# Mutating an antibody against ribosomal protein eL14

The target is large ribosomal subunit protein eL14 from Hyperthermus butylicus.

Target sequence: MPAIEVGRLCVKTRGREAGRKCVIVEIIDDNFVLITGPKDVSGVKRRRANINHIEVLPEKINIQPGASDEEVKKALEEAGLLDFMRERVRIELKPGLL

Starting antibody Fv, with heavy and light chains each numbered sequentially: VH: QVQLQQSGPRLVRPSQTLSLTCAISGDSISNSDLIWSWIRQSPSRGLEWLGRTFYNSRWKNDYAVSVKSRITVNPDTSRNQFTLQLNSVTPEDTALYYCAREDTGNDDFGFDYWGQGTLVTVSS VL: QSALTQPASVSGSPGQSITISCTGTSSVVRYLDDVSWYQQHPDKAPKVLLYDVDDRASGVSSRFSGSKSGNTASLTISGLQAEDQADYHCSSFSRSSREVFGGGTKLTVL

All structures and outcomes here are computed predictions, untested by experiment.

1. Problem: The first candidate changes heavy phenylalanine 54 to glycine and light aspartate 52 to glutamine. Phe54 rests against target Asn31 and Phe32, while Asp52 forms a salt bridge with target Arg47. Is predicted binding increased, decreased or unchanged? Solution: Decreased, so the starting antibody remains the working design. Gly54 makes no lasting contact, and Gln52 replaces the salt bridge with a hydrogen bond. Losing either the aromatic packing or the charge pair could be responsible.

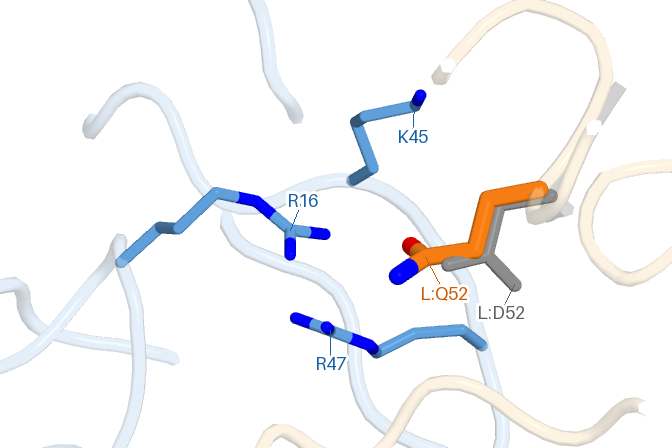
Light aspartate 52 to glutamine beside target Arg16, Lys45 and Arg47, with the old side chain gray, the new one orange and the target blue. These views use one predicted model apiece and draw its polar contacts as dashes; some don't hold up in repeat predictions, and the text doesn't count them.

2. Problem: This candidate changes heavy asparagine 106 to aspartate and light aspartate 54 to tryptophan. The Asn106 backbone hydrogen-bonds to target Arg47, and Asp54 pairs with target Lys45. How is it predicted to fare against the working design? Solution: About equally, and neither mutation is kept. Asp106 reaches target Lys12, Arg14 and His53, but heavy Asp107 loses its salt bridge to that lysine, and Trp54 finds no stable partner. Gains and losses may cancel.

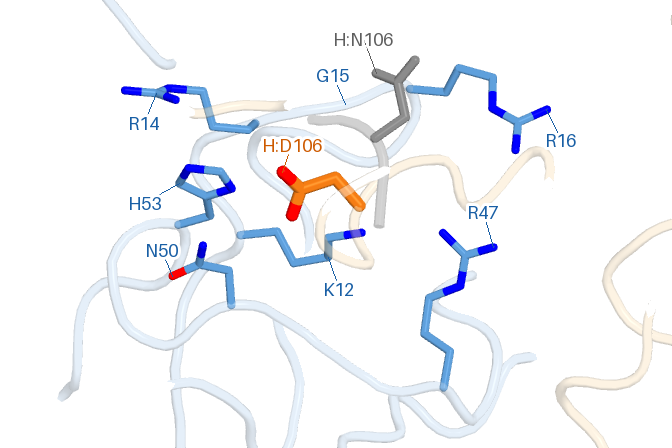
Heavy asparagine 106 to aspartate, with target Lys12, Arg14, Arg47 and His53.

3. Problem: Now heavy asparagine 106 goes to histidine alone, again altering the residue whose backbone bonds to target Arg47. Is this worth pursuing? Solution: Not for binding, which is predicted to be unchanged. His106 only grazes target Gly15 and Arg47, and neighboring heavy Asp107 loses some contacts. The contacts do not explain why this is tolerated.

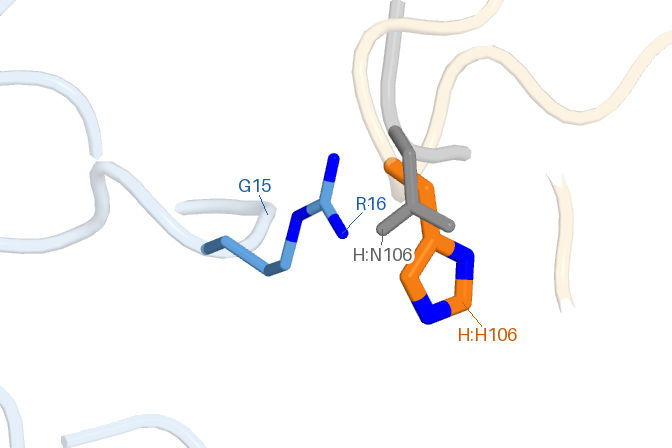
Heavy asparagine 106 to histidine, with target Gly15 and Arg16.

4. Problem: Imagine changing only heavy glycine 105 to tyrosine, where the CDR-H3 loop brushes target Arg14, Gly15 and His53. How would affinity compare? Solution: Predicted affinity is higher, and this becomes the working design. Tyr105 lies against target Arg14 and Gly15. The gain need not come from the ring, however: simply replacing a flexible glycine may steady the loop.

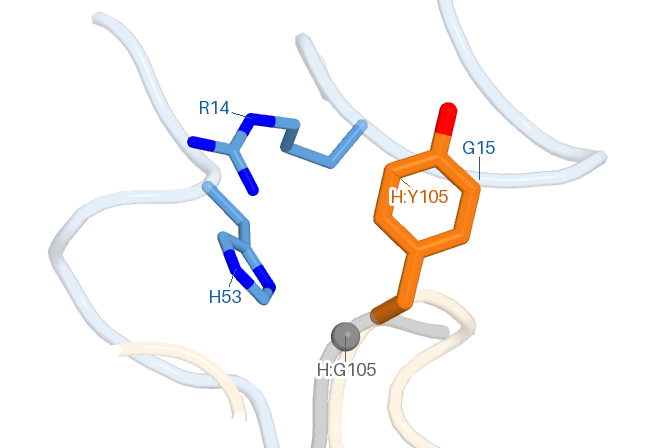
Heavy glycine 105 to tyrosine, with target Arg14, Gly15 and His53.

5. Problem: Next come heavy lysine 60 to threonine and light arginine 98 to lysine. Lys60 hydrogen-bonds to target Asn31, and Arg98 pairs with target Asp29. Does predicted binding rise, fall or hold? Solution: It rises slightly, and both mutations carry forward. The new residues preserve those interactions, while nearby heavy Asn56, Ser57 and Arg58 gain polar contacts with target Asn50, Asn52 and Asp30, respectively. A small adjustment of CDR-H2 may help, though neither mutation can be credited alone.

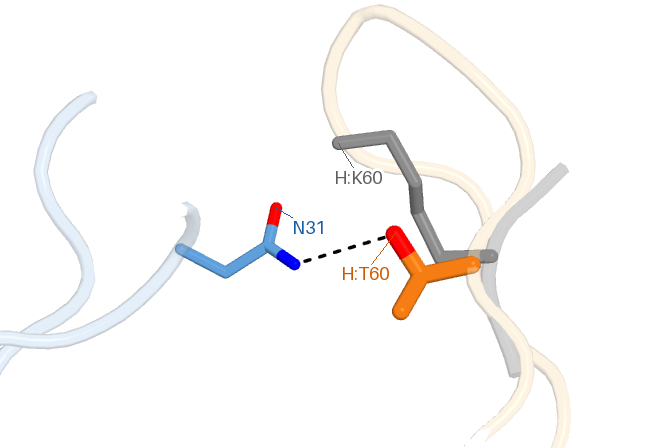
Heavy lysine 60 to threonine, with target Asn31.

6. Problem: This candidate changes light arginine 95 to threonine and light glutamate 99 to isoleucine. These CDR-L3 residues form salt bridges with target Glu26 and Arg48, respectively. How does it fare? Solution: About equally in the prediction, so the working design stands. Thr95 scarcely reaches Glu26, and Ile99 has no persistent contact. Both bridges seem dispensable, perhaps because other light-chain residues also pair with those target charges.

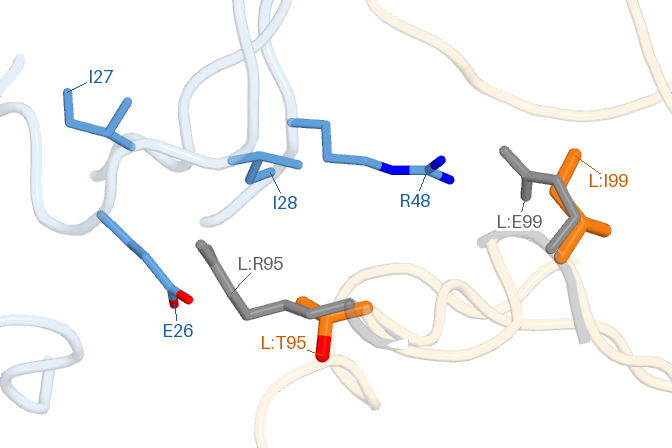
Light arginine 95 to threonine and glutamate 99 to isoleucine, with target Glu26, Ile27, Ile28 and Arg48.

7. Problem: Consider heavy tyrosine 105 to alanine with heavy glycine 110 to alanine. Tyr105 leans on target Arg14 and Gly15, while Gly110 has no regular target partner. Is the pair worth pursuing? Solution: Not for predicted binding, which stays level. Ala105 only skims the target, and Ala110 remains uninvolved. The ring's packing may be unnecessary, although the second mutation could mask a loss.

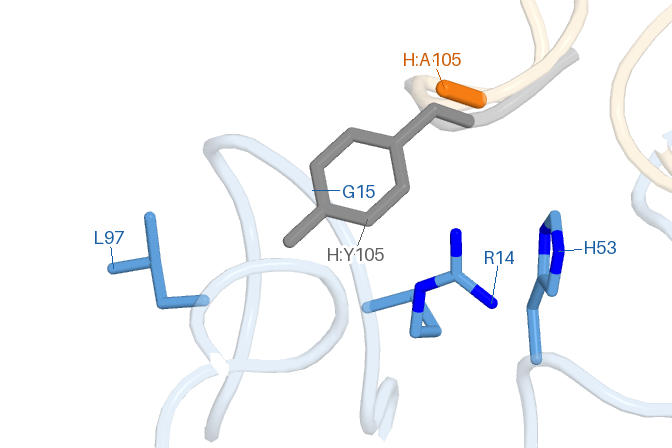
Heavy tyrosine 105 to alanine, with target Arg14, Gly15, His53 and Leu97.

8. Problem: Suppose the only mutation is heavy phenylalanine 109 to aspartate, replacing a ring that sits against target Phe32 and Arg48. How would affinity compare? Solution: Computed affinity is comparable, and Phe109 stays. Asp109 gives up Phe32 but forms a salt bridge with Arg48, while light Asp34 loses its own bridge to that arginine. Trading one acidic partner for another probably brings little net benefit.

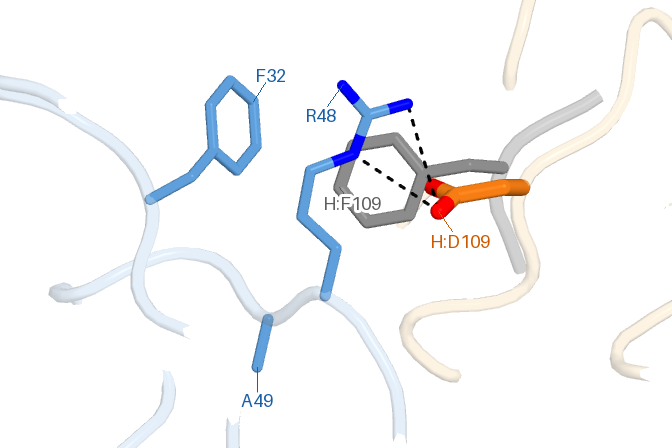
Heavy phenylalanine 109 to aspartate, with target Phe32, Arg48 and Ala49.

9. Problem: Here heavy tyrosine 105 to alanine accompanies light arginine 95 to serine. Tyr105 contacts target Arg14 and Gly15, and Arg95 engages target Glu26 and the Ile27 backbone. Is predicted binding increased, decreased or unchanged? Solution: Unchanged, and neither mutation is adopted. Ala105 makes only glancing contact and Ser95 lets go of the target. Light Arg30 now packs against Glu26, which may compensate.

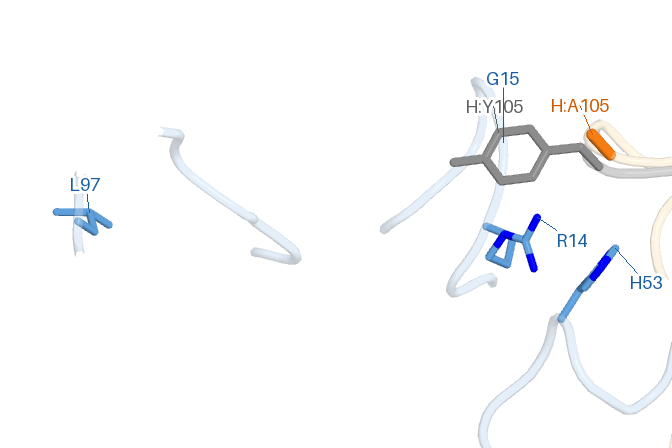
Heavy tyrosine 105 to alanine, shown near target Arg14, Gly15 and His53.

10. Problem: This candidate isolates heavy tyrosine 105 to alanine, removing the ring from target Arg14 and Gly15. How does it fare? Solution: It is predicted to fare about equally, and Tyr105 remains. Alanine makes the same faint contacts as the original glycine, yet performs like tyrosine. This suggests that the earlier gain comes mainly from restricting the backbone.

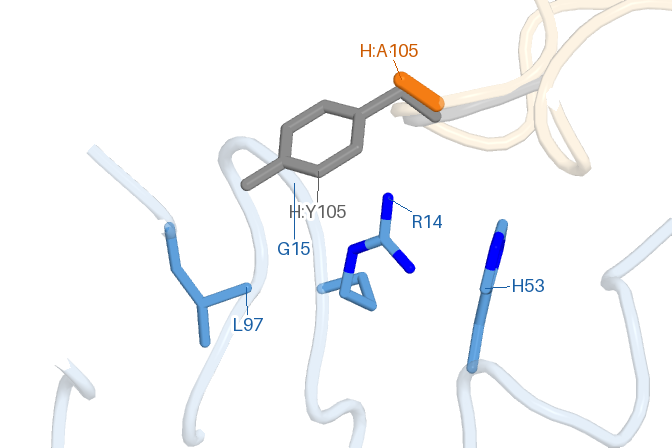
Heavy tyrosine 105 to alanine, alongside target Arg14, Gly15, His53 and Leu97.

11. Problem: Take heavy tyrosine 105 to phenylalanine, beside target Arg14 and Gly15, together with light arginine 95 to serine, beside target Glu26 and Ile27. Is this worth pursuing? Solution: Not for binding, as the prediction hardly moves. Phe105 packs as tyrosine does, and Ser95 again holds no contact. Neither the tyrosine hydroxyl nor this arginine appears essential.

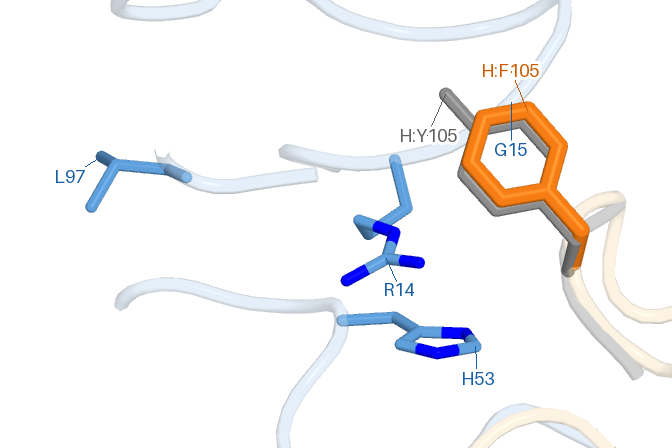
Heavy tyrosine 105 to phenylalanine, with target Arg14, Gly15 and His53.

12. Problem: Imagine returning heavy threonine 60 to lysine and changing light aspartate 34 to leucine. Thr60 hydrogen-bonds to target Asn31, while Asp34, in CDR-L1, forms a salt bridge with target Arg48 and hydrogen-bonds to its backbone. How would affinity compare? Solution: Modelled affinity is higher, and both mutations enter the working design. Lys60 keeps the Asn31 bond, and light Leu34 nestles against target Leu34, Arg47 and Arg48. A leucine and the hydrocarbon stems of arginines plausibly suit a nonpolar partner, but neither mutation is tested alone.

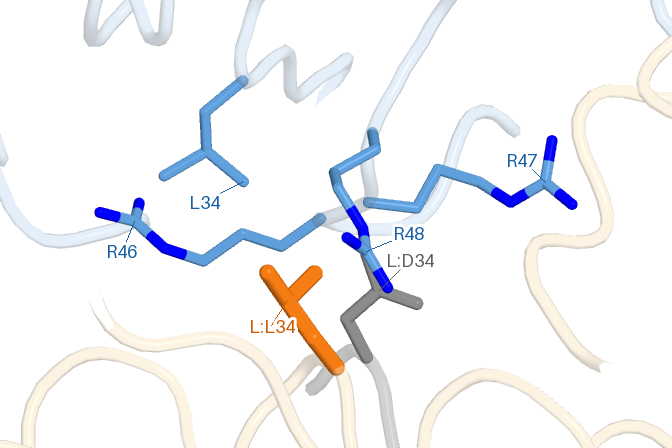
Light aspartate 34 to leucine, with target Leu34, Arg46, Arg47 and Arg48.

13. Problem: This candidate changes heavy asparagine 106 to glutamate and heavy aspartate 108 to leucine. Both engage target Arg16 and Arg47, Asn106 through hydrogen bonds and Asp108 through salt bridges. Does predicted binding rise, fall or hold? Solution: It holds, and the working design is retained. Leu108 hardly meets the arginines, but Glu106 now pairs with Arg16 and light Asp55 with Arg47. These acids probably take over Asp108's role.

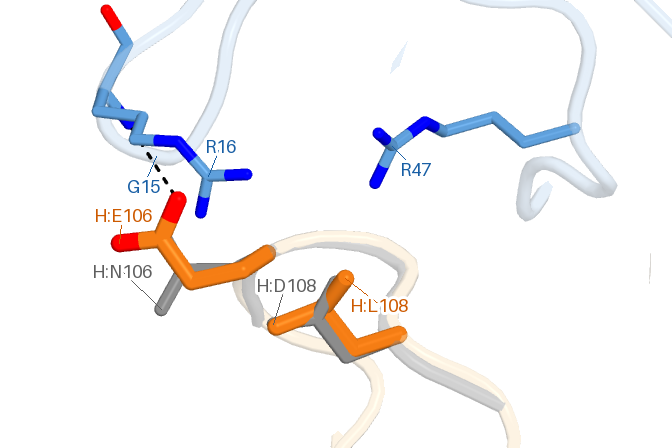
Heavy asparagine 106 to glutamate and aspartate 108 to leucine, with target Gly15, Arg16 and Arg47.

14. Problem: Consider heavy aspartate 108 to tryptophan with light tyrosine 31 to arginine. Asp108 bridges target Arg16 and Arg47, while Tyr31 rests on and hydrogen-bonds to target Glu26. How does this candidate fare? Solution: It is predicted to fare far worse and is dropped. The antibody shifts on the target, with Trp108 against target Phe32 and Arg48, and Arg31 paired with Glu26. Heavy Thr104, Asn106 and Asp107 lose bonds to target His53, Arg47 and Lys12, respectively. Since the leucine candidate tolerates losing the charge at 108, tryptophan's bulk may be displacing CDR-H3, though Arg31 could also contribute.

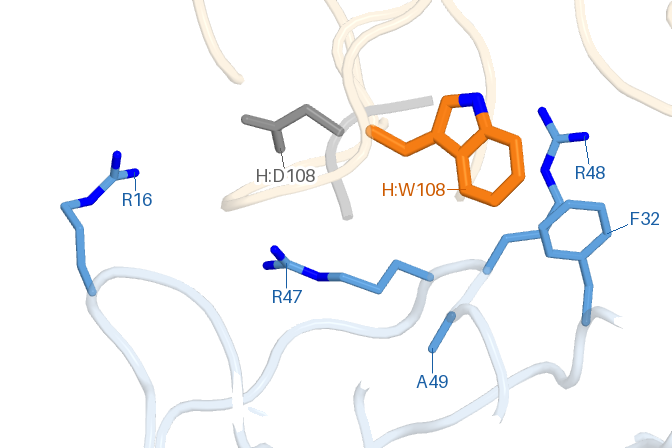
Heavy aspartate 108 to tryptophan, with target Arg16, Phe32, Arg47 and Arg48.

The best design overall is candidate 12, predicted to bind far better than the starting antibody. It carries heavy glycine 105 to tyrosine, light aspartate 34 to leucine and light arginine 98 to lysine.

Final sequence: VH: QVQLQQSGPRLVRPSQTLSLTCAISGDSISNSDLIWSWIRQSPSRGLEWLGRTFYNSRWKNDYAVSVKSRITVNPDTSRNQFTLQLNSVTPEDTALYYCAREDTYNDDFGFDYWGQGTLVTVSS VL: QSALTQPASVSGSPGQSITISCTGTSSVVRYLDLVSWYQQHPDKAPKVLLYDVDDRASGVSSRFSGSKSGNTASLTISGLQAEDQADYHCSSFSRSSKEVFGGGTKLTVL

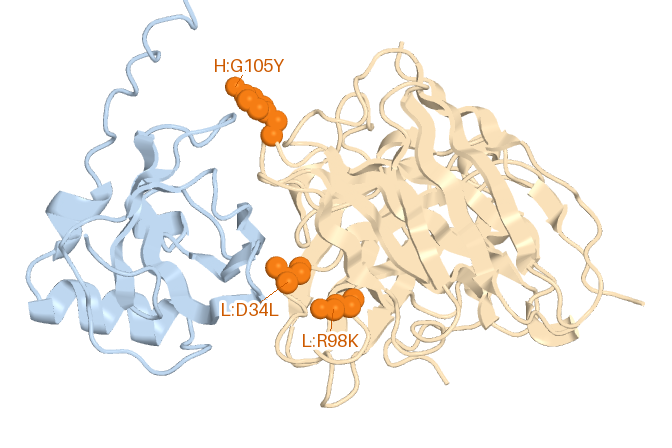
The whole final complex, with the target pale blue, the antibody pale orange and side chains that differ from the start as orange spheres.

The predictions favor a binder that meets this target's basic surface with acids. In the best design, heavy Asp33, Asp107 and Asp108 cover target Lys12, Arg14, Arg16 and Arg47, while light Asp33, Asp52, Asp54 and Asp55 face target Lys45 through Arg47. Some salt bridges, including those of light Arg95 and Glu99, appear expendable where other partners are available.

Alongside those charges, the favored design has an aromatic ring at heavy 54 against target Phe32, a hydrogen-bonding residue at heavy 60 and a nonpolar leucine at light 34. At heavy 105, tyrosine, phenylalanine and alanine all appear preferable to glycine. The combinations to avoid, as modelled, are glycine at heavy 54 with glutamine at light 52, and especially tryptophan at heavy 108 with arginine at light 31.